# Side-chain substitutions in a nanobody against a Parabacteroides DUF4248 protein

The starting design is a 124-residue nanobody that sits against a mostly helical face of its target, a DUF4248 domain-containing protein from Parabacteroides. All structures and binding effects here are model predictions, and experiments might show otherwise.

Target sequence: MTYNNENGTIRPRTFSNLELGCLYCPHLTPAMASRRLKEWIIYNPTLVEMLKESGWNPRNRIYTPHQVACIFKILGEP

Starting nanobody: QVQLVESGGSLVQPGGSLRLSCAASGRTSSINTMGWFRQAPGKEREFVAAIDWRGGSTNYADSAKGRFTLSRDNTKNTVYLQMNSLKPDDTAVYYCAALVIRGRRAPGPAADYWGQGTQVTVSS

This is the structural model for those sequences.
């Protein structure tokens, strides 16, 4: 699956935190975008619970397709 | 727009307790999450605690677990951070923050709103 923000729906696939942050925050530097996404995730207790149930912890830098689907469900798609 | 006003920051001795409050006003019905970040001198802002506005679930930073308790007053659109067993490392400006989720098809996930901060100093 590939990213296409202009012409279609982004489907859940493996993403890094950096890559996904840049999709949510295209106006920020990659480092800032990554930090902002992590802040939004940890600031949402329901999302954190869903992610931890799948084996995620806050230090992971890669999200599985399922974890990406959880992020899209709670935060909205980028 | 959401406006946030923090209060309760003070000087306390190590081992002491303090309760911070944050009152939200404006378009508060759209708030998804409220809670606290903090920033110590020379450090980047760090997450402290958050509460899901509707469900009441909480998330705490490791540094806060067991010592801090976040609660809310549903009738006043206010959250409280009860801080116990305070240490000098807890010295920081504490910022209340609110996250608004705009829905599934809106561009980007959120607008966040921040208070002006309240100073907590833990010193002998």
């Amino acid at each position: 699956m590939t990213y296409n923000n202009e012409n279609g729906t982004i489907r859940p696939r493996t993403f890094s935190n950096l890559e996904l942050g840049c999709l949510y925050c295209p106006h920020l530097t990659p480092a800032m975008a990554s930090r902002r996404l992590k802040e939004w995730i940890i600031y949402n207790p329901t999302l954190v619970e869903m992610l931890k149930e799948s084996g995620w912890n806050p230090r992971n830098r890669i999200y599985t397709p399922h974890q990406v689907a959880c992020i899209f469900k709670i935060l909205g798609e980028p | 727009q959401v406006q946030l006003v923090e209060s309760g920051g003070s000087l306390v001795q190590p081992g002491g307790s303090l309760r911070l409050s944050c009152a939200a006003s404006g378009r508060t019905s759209s708030i998804n999450t409220m809670g606290w970040f903090r920033q110590a001198p020379g450090k980047e802002r760090e997450f402290v605690a958050a509460i899901d506005w509707r469900g009441g679930s909480t998330n705490y930073a490791d540094s806060a677990k067991g010592r801090f308790t976040l609660s809310r007053d549903n009738t006043k659109n206010t959250v409280y951070l009860q801080m116990n067993s305070l240490k000098p490392d807890d010295t920081a400006v504490y910022y209340c923050a609110a996250l608004v989720i705009r829905g599934r098809r809106a561009p980007g996930p959120a607008a966040d709103y921040w208070g002006q901060g309240t100073q907590v100093t833990v010193s002998s």

Numbering runs sequentially along each chain and follows no antibody scheme. The nanobody's T33, F37, F47, A50, A97 and L99 gather around target Y43. Its CDR2 meets target I42, P45 and T46, while CDR3 lies against target Y24, W40 and L75. Nanobody E44, R45 and D112 form salt bridges with target R35, E39 and R36, respectively.

Each round modifies the best design so far and is compared with it. Substituted positions always belong to the nanobody.

## 1. T to N at position 33

T33, in CDR1, packs against target Y43. Replacing it with N is predicted to leave binding about the same, and the substitution is not kept. N33 hydrogen-bonds to the target's Y43 backbone and N44 side chain, but these bonds may only offset the cost of taking an amide out of water.

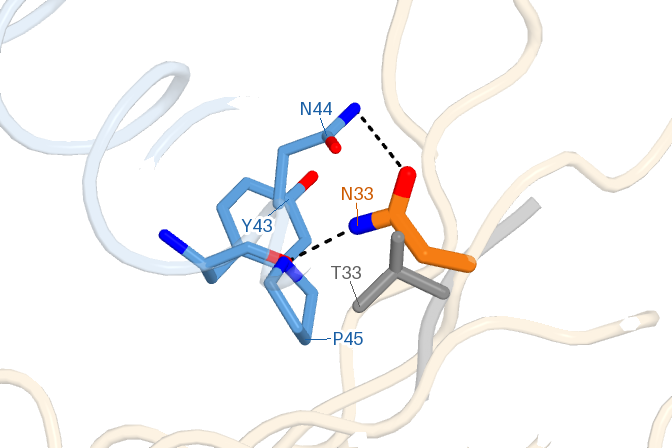
T to N at position 33 beside target Y43, N44 and P45, with the old side chain gray, the new one orange and target residues blue. Dashes in these pictures mark polar contacts in a single prediction; the text follows the consensus of the predictions, so the two can differ.

## 2. D to E at position 112

D112, in CDR3, forms a salt bridge with target R36. For the E variant, expected binding is on par with the best design so far, so D stays. The longer acid keeps the bridge and reaches target W40, and nanobody R104 pairs with target E77, with no clear net benefit.

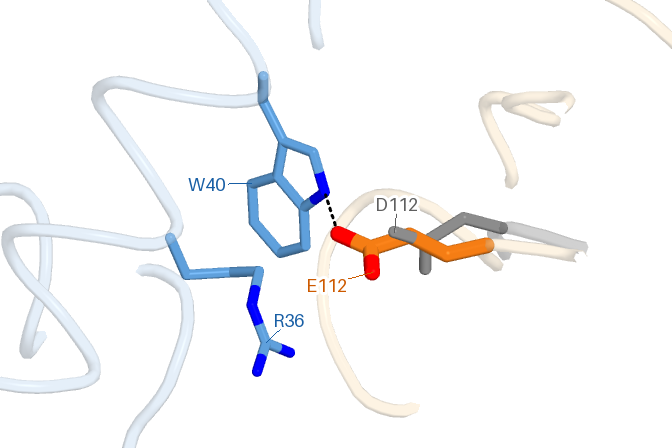
D to E at position 112, with target R36 and W40.

## 3. M to L at position 34

M34, in CDR1, only grazes target Y43. The predicted consequence of L is weakened binding, and M is retained. L34 has no stable target contact. This position usually faces the nanobody core, so a branched side chain may disturb the support for its interface neighbours.

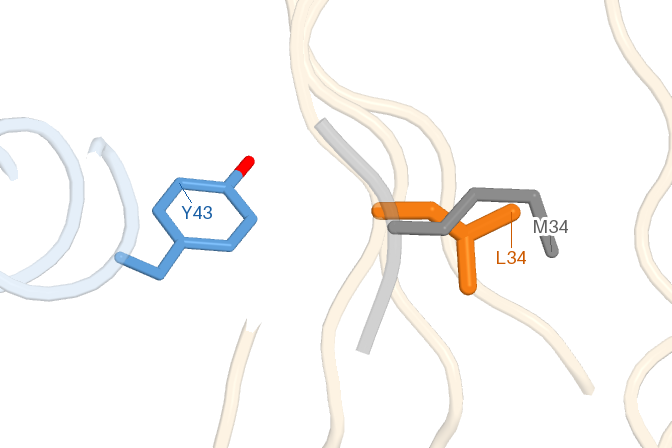
M to L at position 34, with target Y43.

## 4. D to I at position 112

This round replaces the acid paired with target R36 by a hydrophobic residue. In the model, I appears detrimental to binding, and it is dropped. The variant has no reliable placement on the target. Since E is tolerated here, loss of the negative charge is the likely cause.

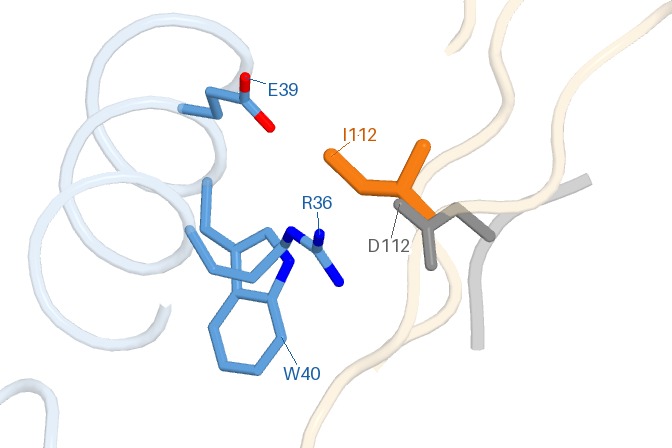
D to I at position 112, with target R36, E39 and W40.

## 5. T to E at position 58

T58, in CDR2, lightly brushes target P45. According to the model, E likely diminishes binding, so T remains. No dependable pose emerges, a result that so marginal a contact does not explain.

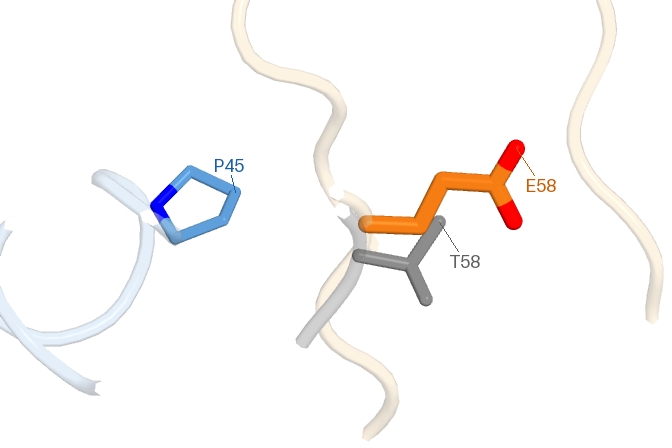
T to E at position 58, with target P45.

## 6. T to N at position 33, R to G at position 104 and A to G at position 106

T33 rests on target Y43. In CDR3, R104 skims target E77 and A106 has no lasting contact. Together the substitutions are predicted to help binding, and all three are carried forward.

N33 packs against target Y43 and N44 and hydrogen-bonds to N44, which nanobody N32 ceases to do. Nanobody D52 adds a bond to the target's T46 backbone. The glycines hardly meet the target, though they may let CDR3 settle more easily. N33 alone makes little difference in round 1, so no single substitution can be credited.

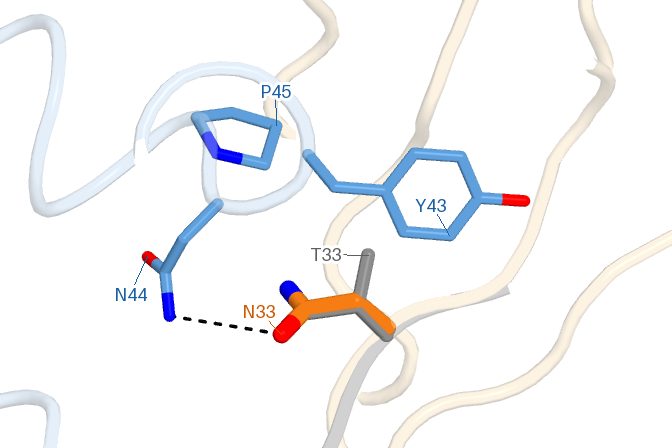
T to N at position 33, with target Y43, N44 and P45.

## 7. G to S at position 35

G35, in CDR1, hydrogen-bonds to target Y43 through its backbone. For the S variant, expected binding is far weaker, and G is kept. The model cannot place the complex with confidence. Even a small side chain probably intrudes on the space that Y43 occupies.

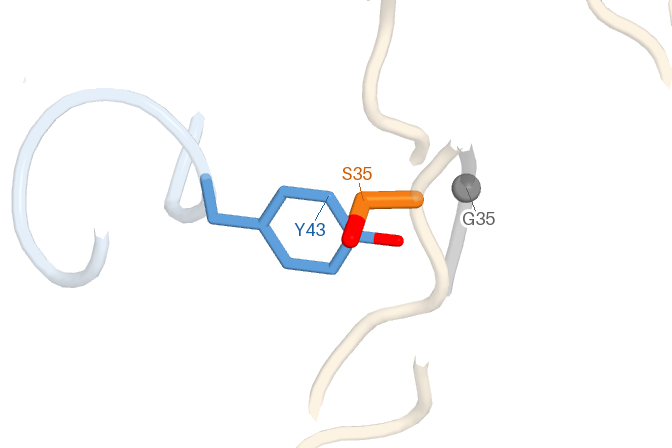
G to S at position 35, overlaid on the earlier design's pose, with target Y43.

## 8. P to W at position 107

P107, in CDR3, sits in faint contact with target Y24, E77 and P78. The computed consequence of W is greatly weakened binding, so it is discarded. W107 finds no steady partner, while nanobody W36 loses its backbone bond to target Y43 and nanobody N59 leaves target V48. Exchanging a rigid proline for a bulky ring may reshape the loop and shift the interface.

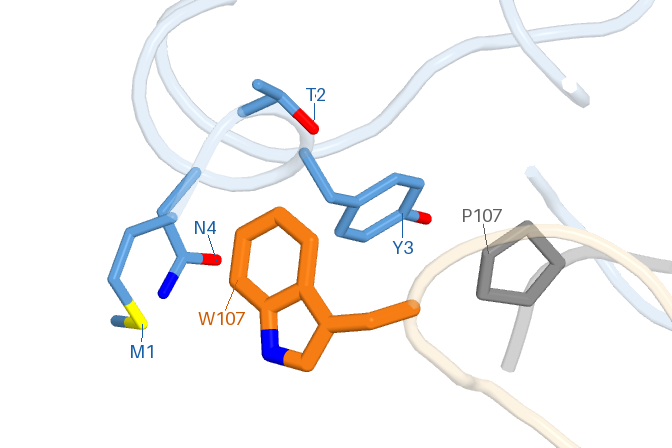
P to W at position 107, with the old binder overlaid on the new pose and target M1, T2, Y3 and N4 drawn.

## 9. A to I at position 110

In the best design so far, CDR3 residue A110 makes no consistent target contact. In the model, I appears beneficial to binding, and it is adopted. I110 packs against target Y24, W40 and L75, while nanobody P109 gives up its contact with W40. The larger side chain probably fills a hydrophobic patch that alanine covers poorly.

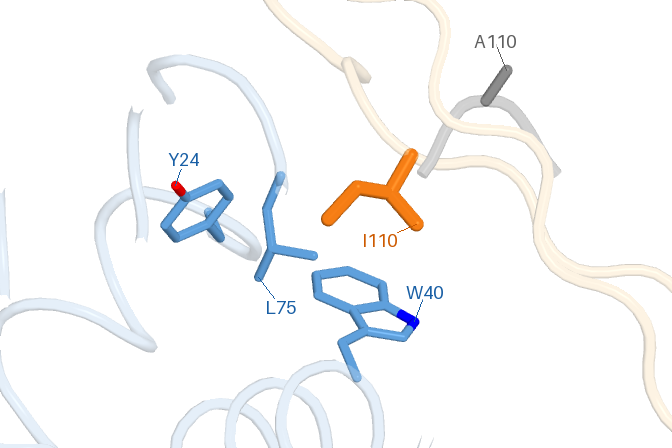
A to I at position 110, with target Y24, W40 and L75.

## 10. R to V at position 105

R105, in CDR3, lies against target N7 and T9 and hydrogen-bonds to T9. The model indicates that V likely diminishes binding sharply, so R stays. The variant lacks a trustworthy pose. A hydrophobic residue that branches close to the backbone may suit this flexible, polar stretch poorly.

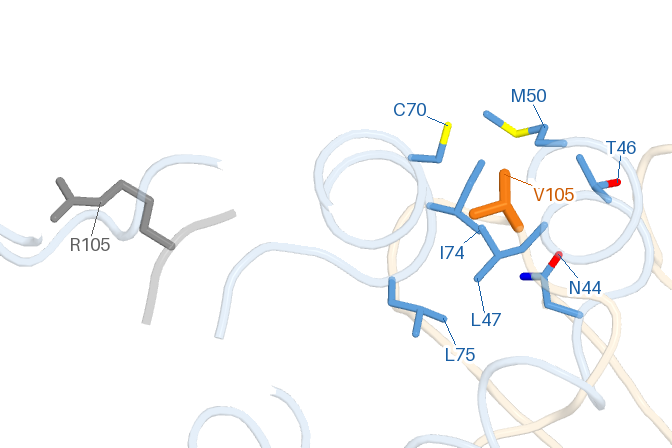
R to V at position 105, overlaid on the earlier design's pose, with target residues including N44, T46, L47, I74 and L75.

## 11. N to D at position 33

N33 contacts target Y43 and hydrogen-bonds to target N44. Substituting D is predicted to hurt binding severely, and N is retained. No reliable pose is found. D matches N in size but cannot donate a side-chain hydrogen bond, and its charge is probably costly to bury where neutral T and N both fit.

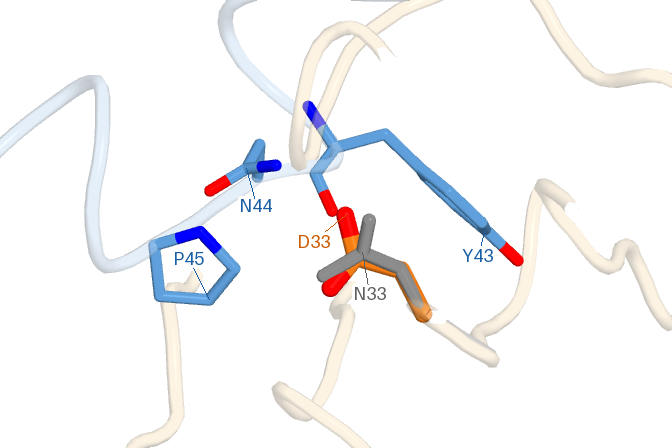
N to D at position 33, overlaid on the earlier design's pose, with target Y43, N44 and P45.

## 12. A to V at position 50, D to W at position 52 and R to V at position 105

In CDR2, A50 packs against target Y43, and D52 rests on target P45 and hydrogen-bonds to target T46. R105 contacts target N7 and T9. Expected binding for this variant is far weaker, and none of the substitutions is kept. Its placement is uncertain. V105 alone does comparable damage, so the effects of V50 and W52 cannot be separated out.

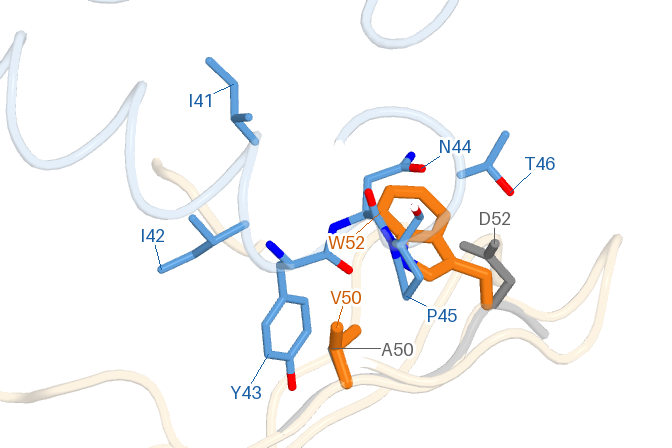
D to W at position 52 and A to V at position 50, overlaid on the earlier design's pose, with target I41 through T46.

## 13. G to Y at position 35

This round puts an aromatic ring on the residue whose backbone bonds to target Y43. The predicted consequence is much weaker binding, and G remains. As with S, the model settles on no convincing pose, which supports the inference that there is no room for a side chain.

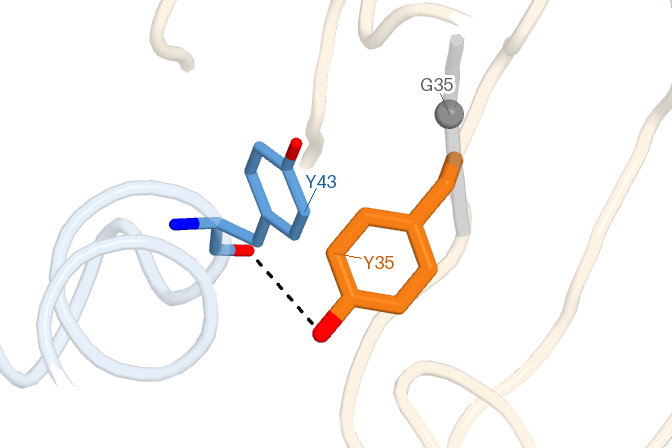
G to Y at position 35, with target Y43.

## 14. D to E at position 52

D52 touches target P45 and hydrogen-bonds to both the backbone and side chain of target T46. In the model, E appears inconsequential for binding, so D stays. E52 preserves these contacts and also packs against T46, suggesting that either acid can serve here.

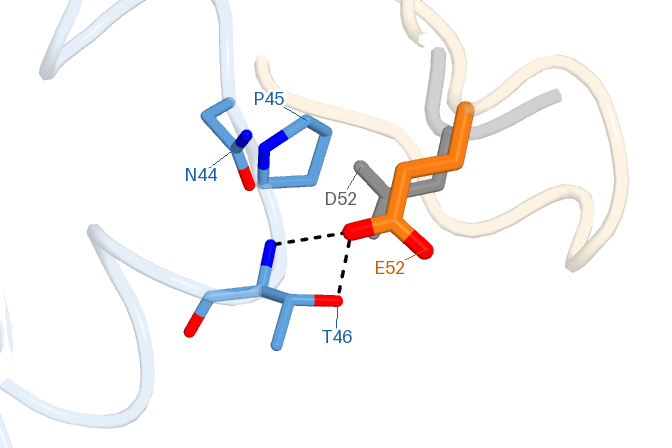
D to E at position 52, with target N44, P45 and T46.

## 15. G to A at position 35, A to L at position 50 and G to A at position 104

G35 and A50 both contact target Y43, while G104 just brushes target E77. By the model's account, the combination likely diminishes binding greatly, and it is dropped. No credible pose results. Crowding around Y43 would fit the other results at position 35, but no substitution in this set is tested alone.

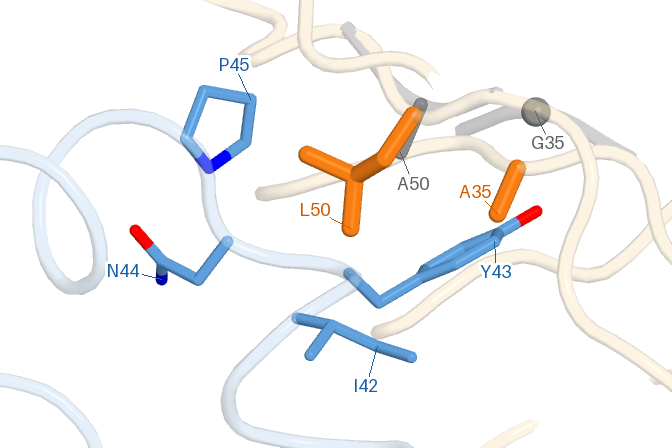
A to L at position 50 and G to A at position 35, overlaid on the earlier design's pose, with target I42, Y43, N44 and P45.

## 16. N to T at position 33, P to G at position 109 and I to A at position 110

N33 engages target Y43 and N44, P109 rests on target Y24, and I110 covers target Y24, W40 and L75. The set is predicted to hurt binding and is not adopted. T33 keeps only Y43, with nanobody N32 resuming the bond to N44. G109 has no stable contact, and A110 reaches only W40. Reduced hydrophobic coverage is a plausible cause, consistent with round 9, though the other changes may contribute.

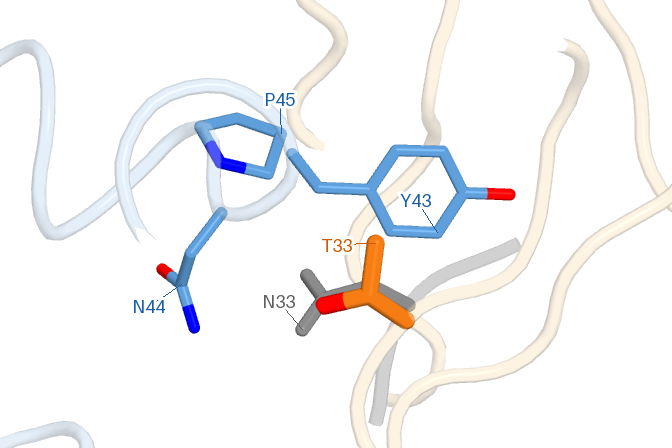
N to T at position 33, with target Y43, N44 and P45.

## 17. R to Q at position 105

R105 reaches target N7 and T9 near the N terminus. For the Q variant, expected binding matches the best design so far, and R is kept. Q105 holds no steady target contact, so the arginine's charge and contacts seem dispensable. The result with V therefore more likely reflects branching or hydrophobicity.

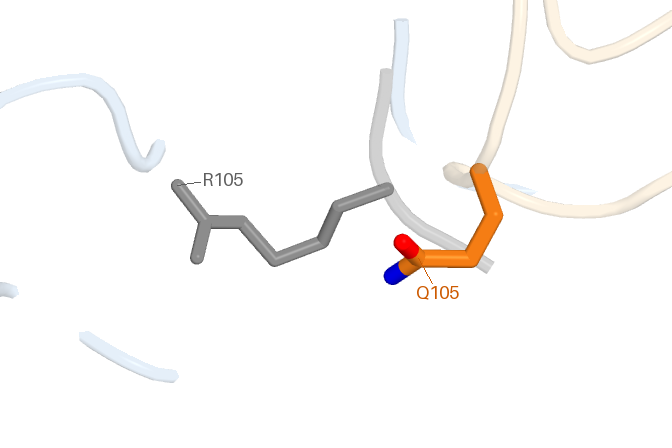
R to Q at position 105, with the old binder overlaid on the new pose and no target residue near enough to draw.

## 18. D to E at position 112

D112 still pairs with target R36, now in a design carrying N33, G104, G106 and I110. The predicted consequence of E is strengthened binding, and it is carried forward. E112 keeps the salt bridge and hydrogen-bonds to target W40, while nanobody I110 loses contact with target Y24. The extra reach probably lets one carboxylate serve both partners. The same bonds bring no clear gain in round 2, so the benefit may depend on the altered CDR3, though the contacts do not show how.

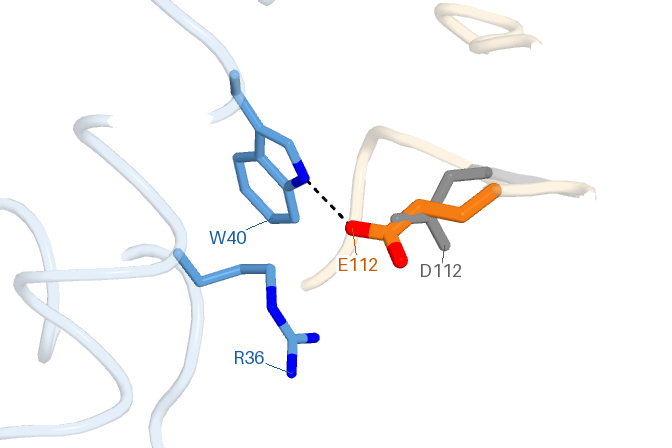
D to E at position 112, with target R36 and W40.

## 19. G to Y at position 106

G106 lies at the fringe of target E77 and P78. According to the model, Y likely has no appreciable effect on binding, and G stays. Y106 makes no persistent contact, so its ring probably points into solvent.

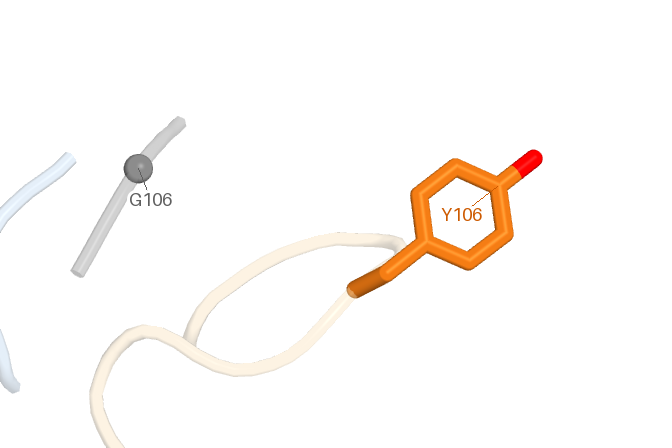
G to Y at position 106, with the old binder overlaid on the new pose and no target residue near enough to draw.

## The resulting design

The best design overall comes from round 18. It carries T to N at position 33, R to G at position 104, A to G at position 106, A to I at position 110 and D to E at position 112. Its predicted binding is far stronger than the starting design's, although the modelled interface is only moderately confident.

Final nanobody: QVQLVESGGSLVQPGGSLRLSCAASGRTSSINNMGWFRQAPGKEREFVAAIDWRGGSTNYADSAKGRFTLSRDNTKNTVYLQMNSLKPDDTAVYYCAALVIRGGRGPGPIAEYWGQGTQVTVSS

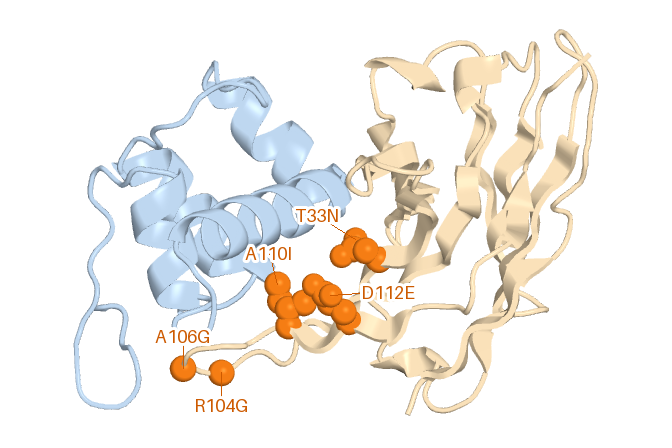
The whole final complex, with the target pale blue, the nanobody pale orange and side chains that differ from the start as orange spheres.

## What this target wants from a binder

The predictions favor a close fit around target Y43. Nanobody F37, F47, A50, A97 and L99 enclose it, and the backbones of G35, W36 and A97 hydrogen-bond to it. They favor glycine at position 35 and a neutral polar residue at position 33, next to target N44.

On the hydrophobic patch around target W40 and L75, the predictions favor I over A at nanobody position 110, with P107 and P109 meeting target P26 and Y24 nearby. They favor an acid at position 112, with E bridging target R36 and W40 in the final background. Either acid suits position 52, opposite target T46. The framework salt bridges to target R35 and E39 are present in both the starting and final designs but are untested.

The predictions disfavor a side chain at position 35, a negative charge at 33 or 58, and I in place of the acid at 112. They also disfavor L at 34, V at 105 and W at 107, so even positions with slight or dispensable target contacts cannot be changed freely.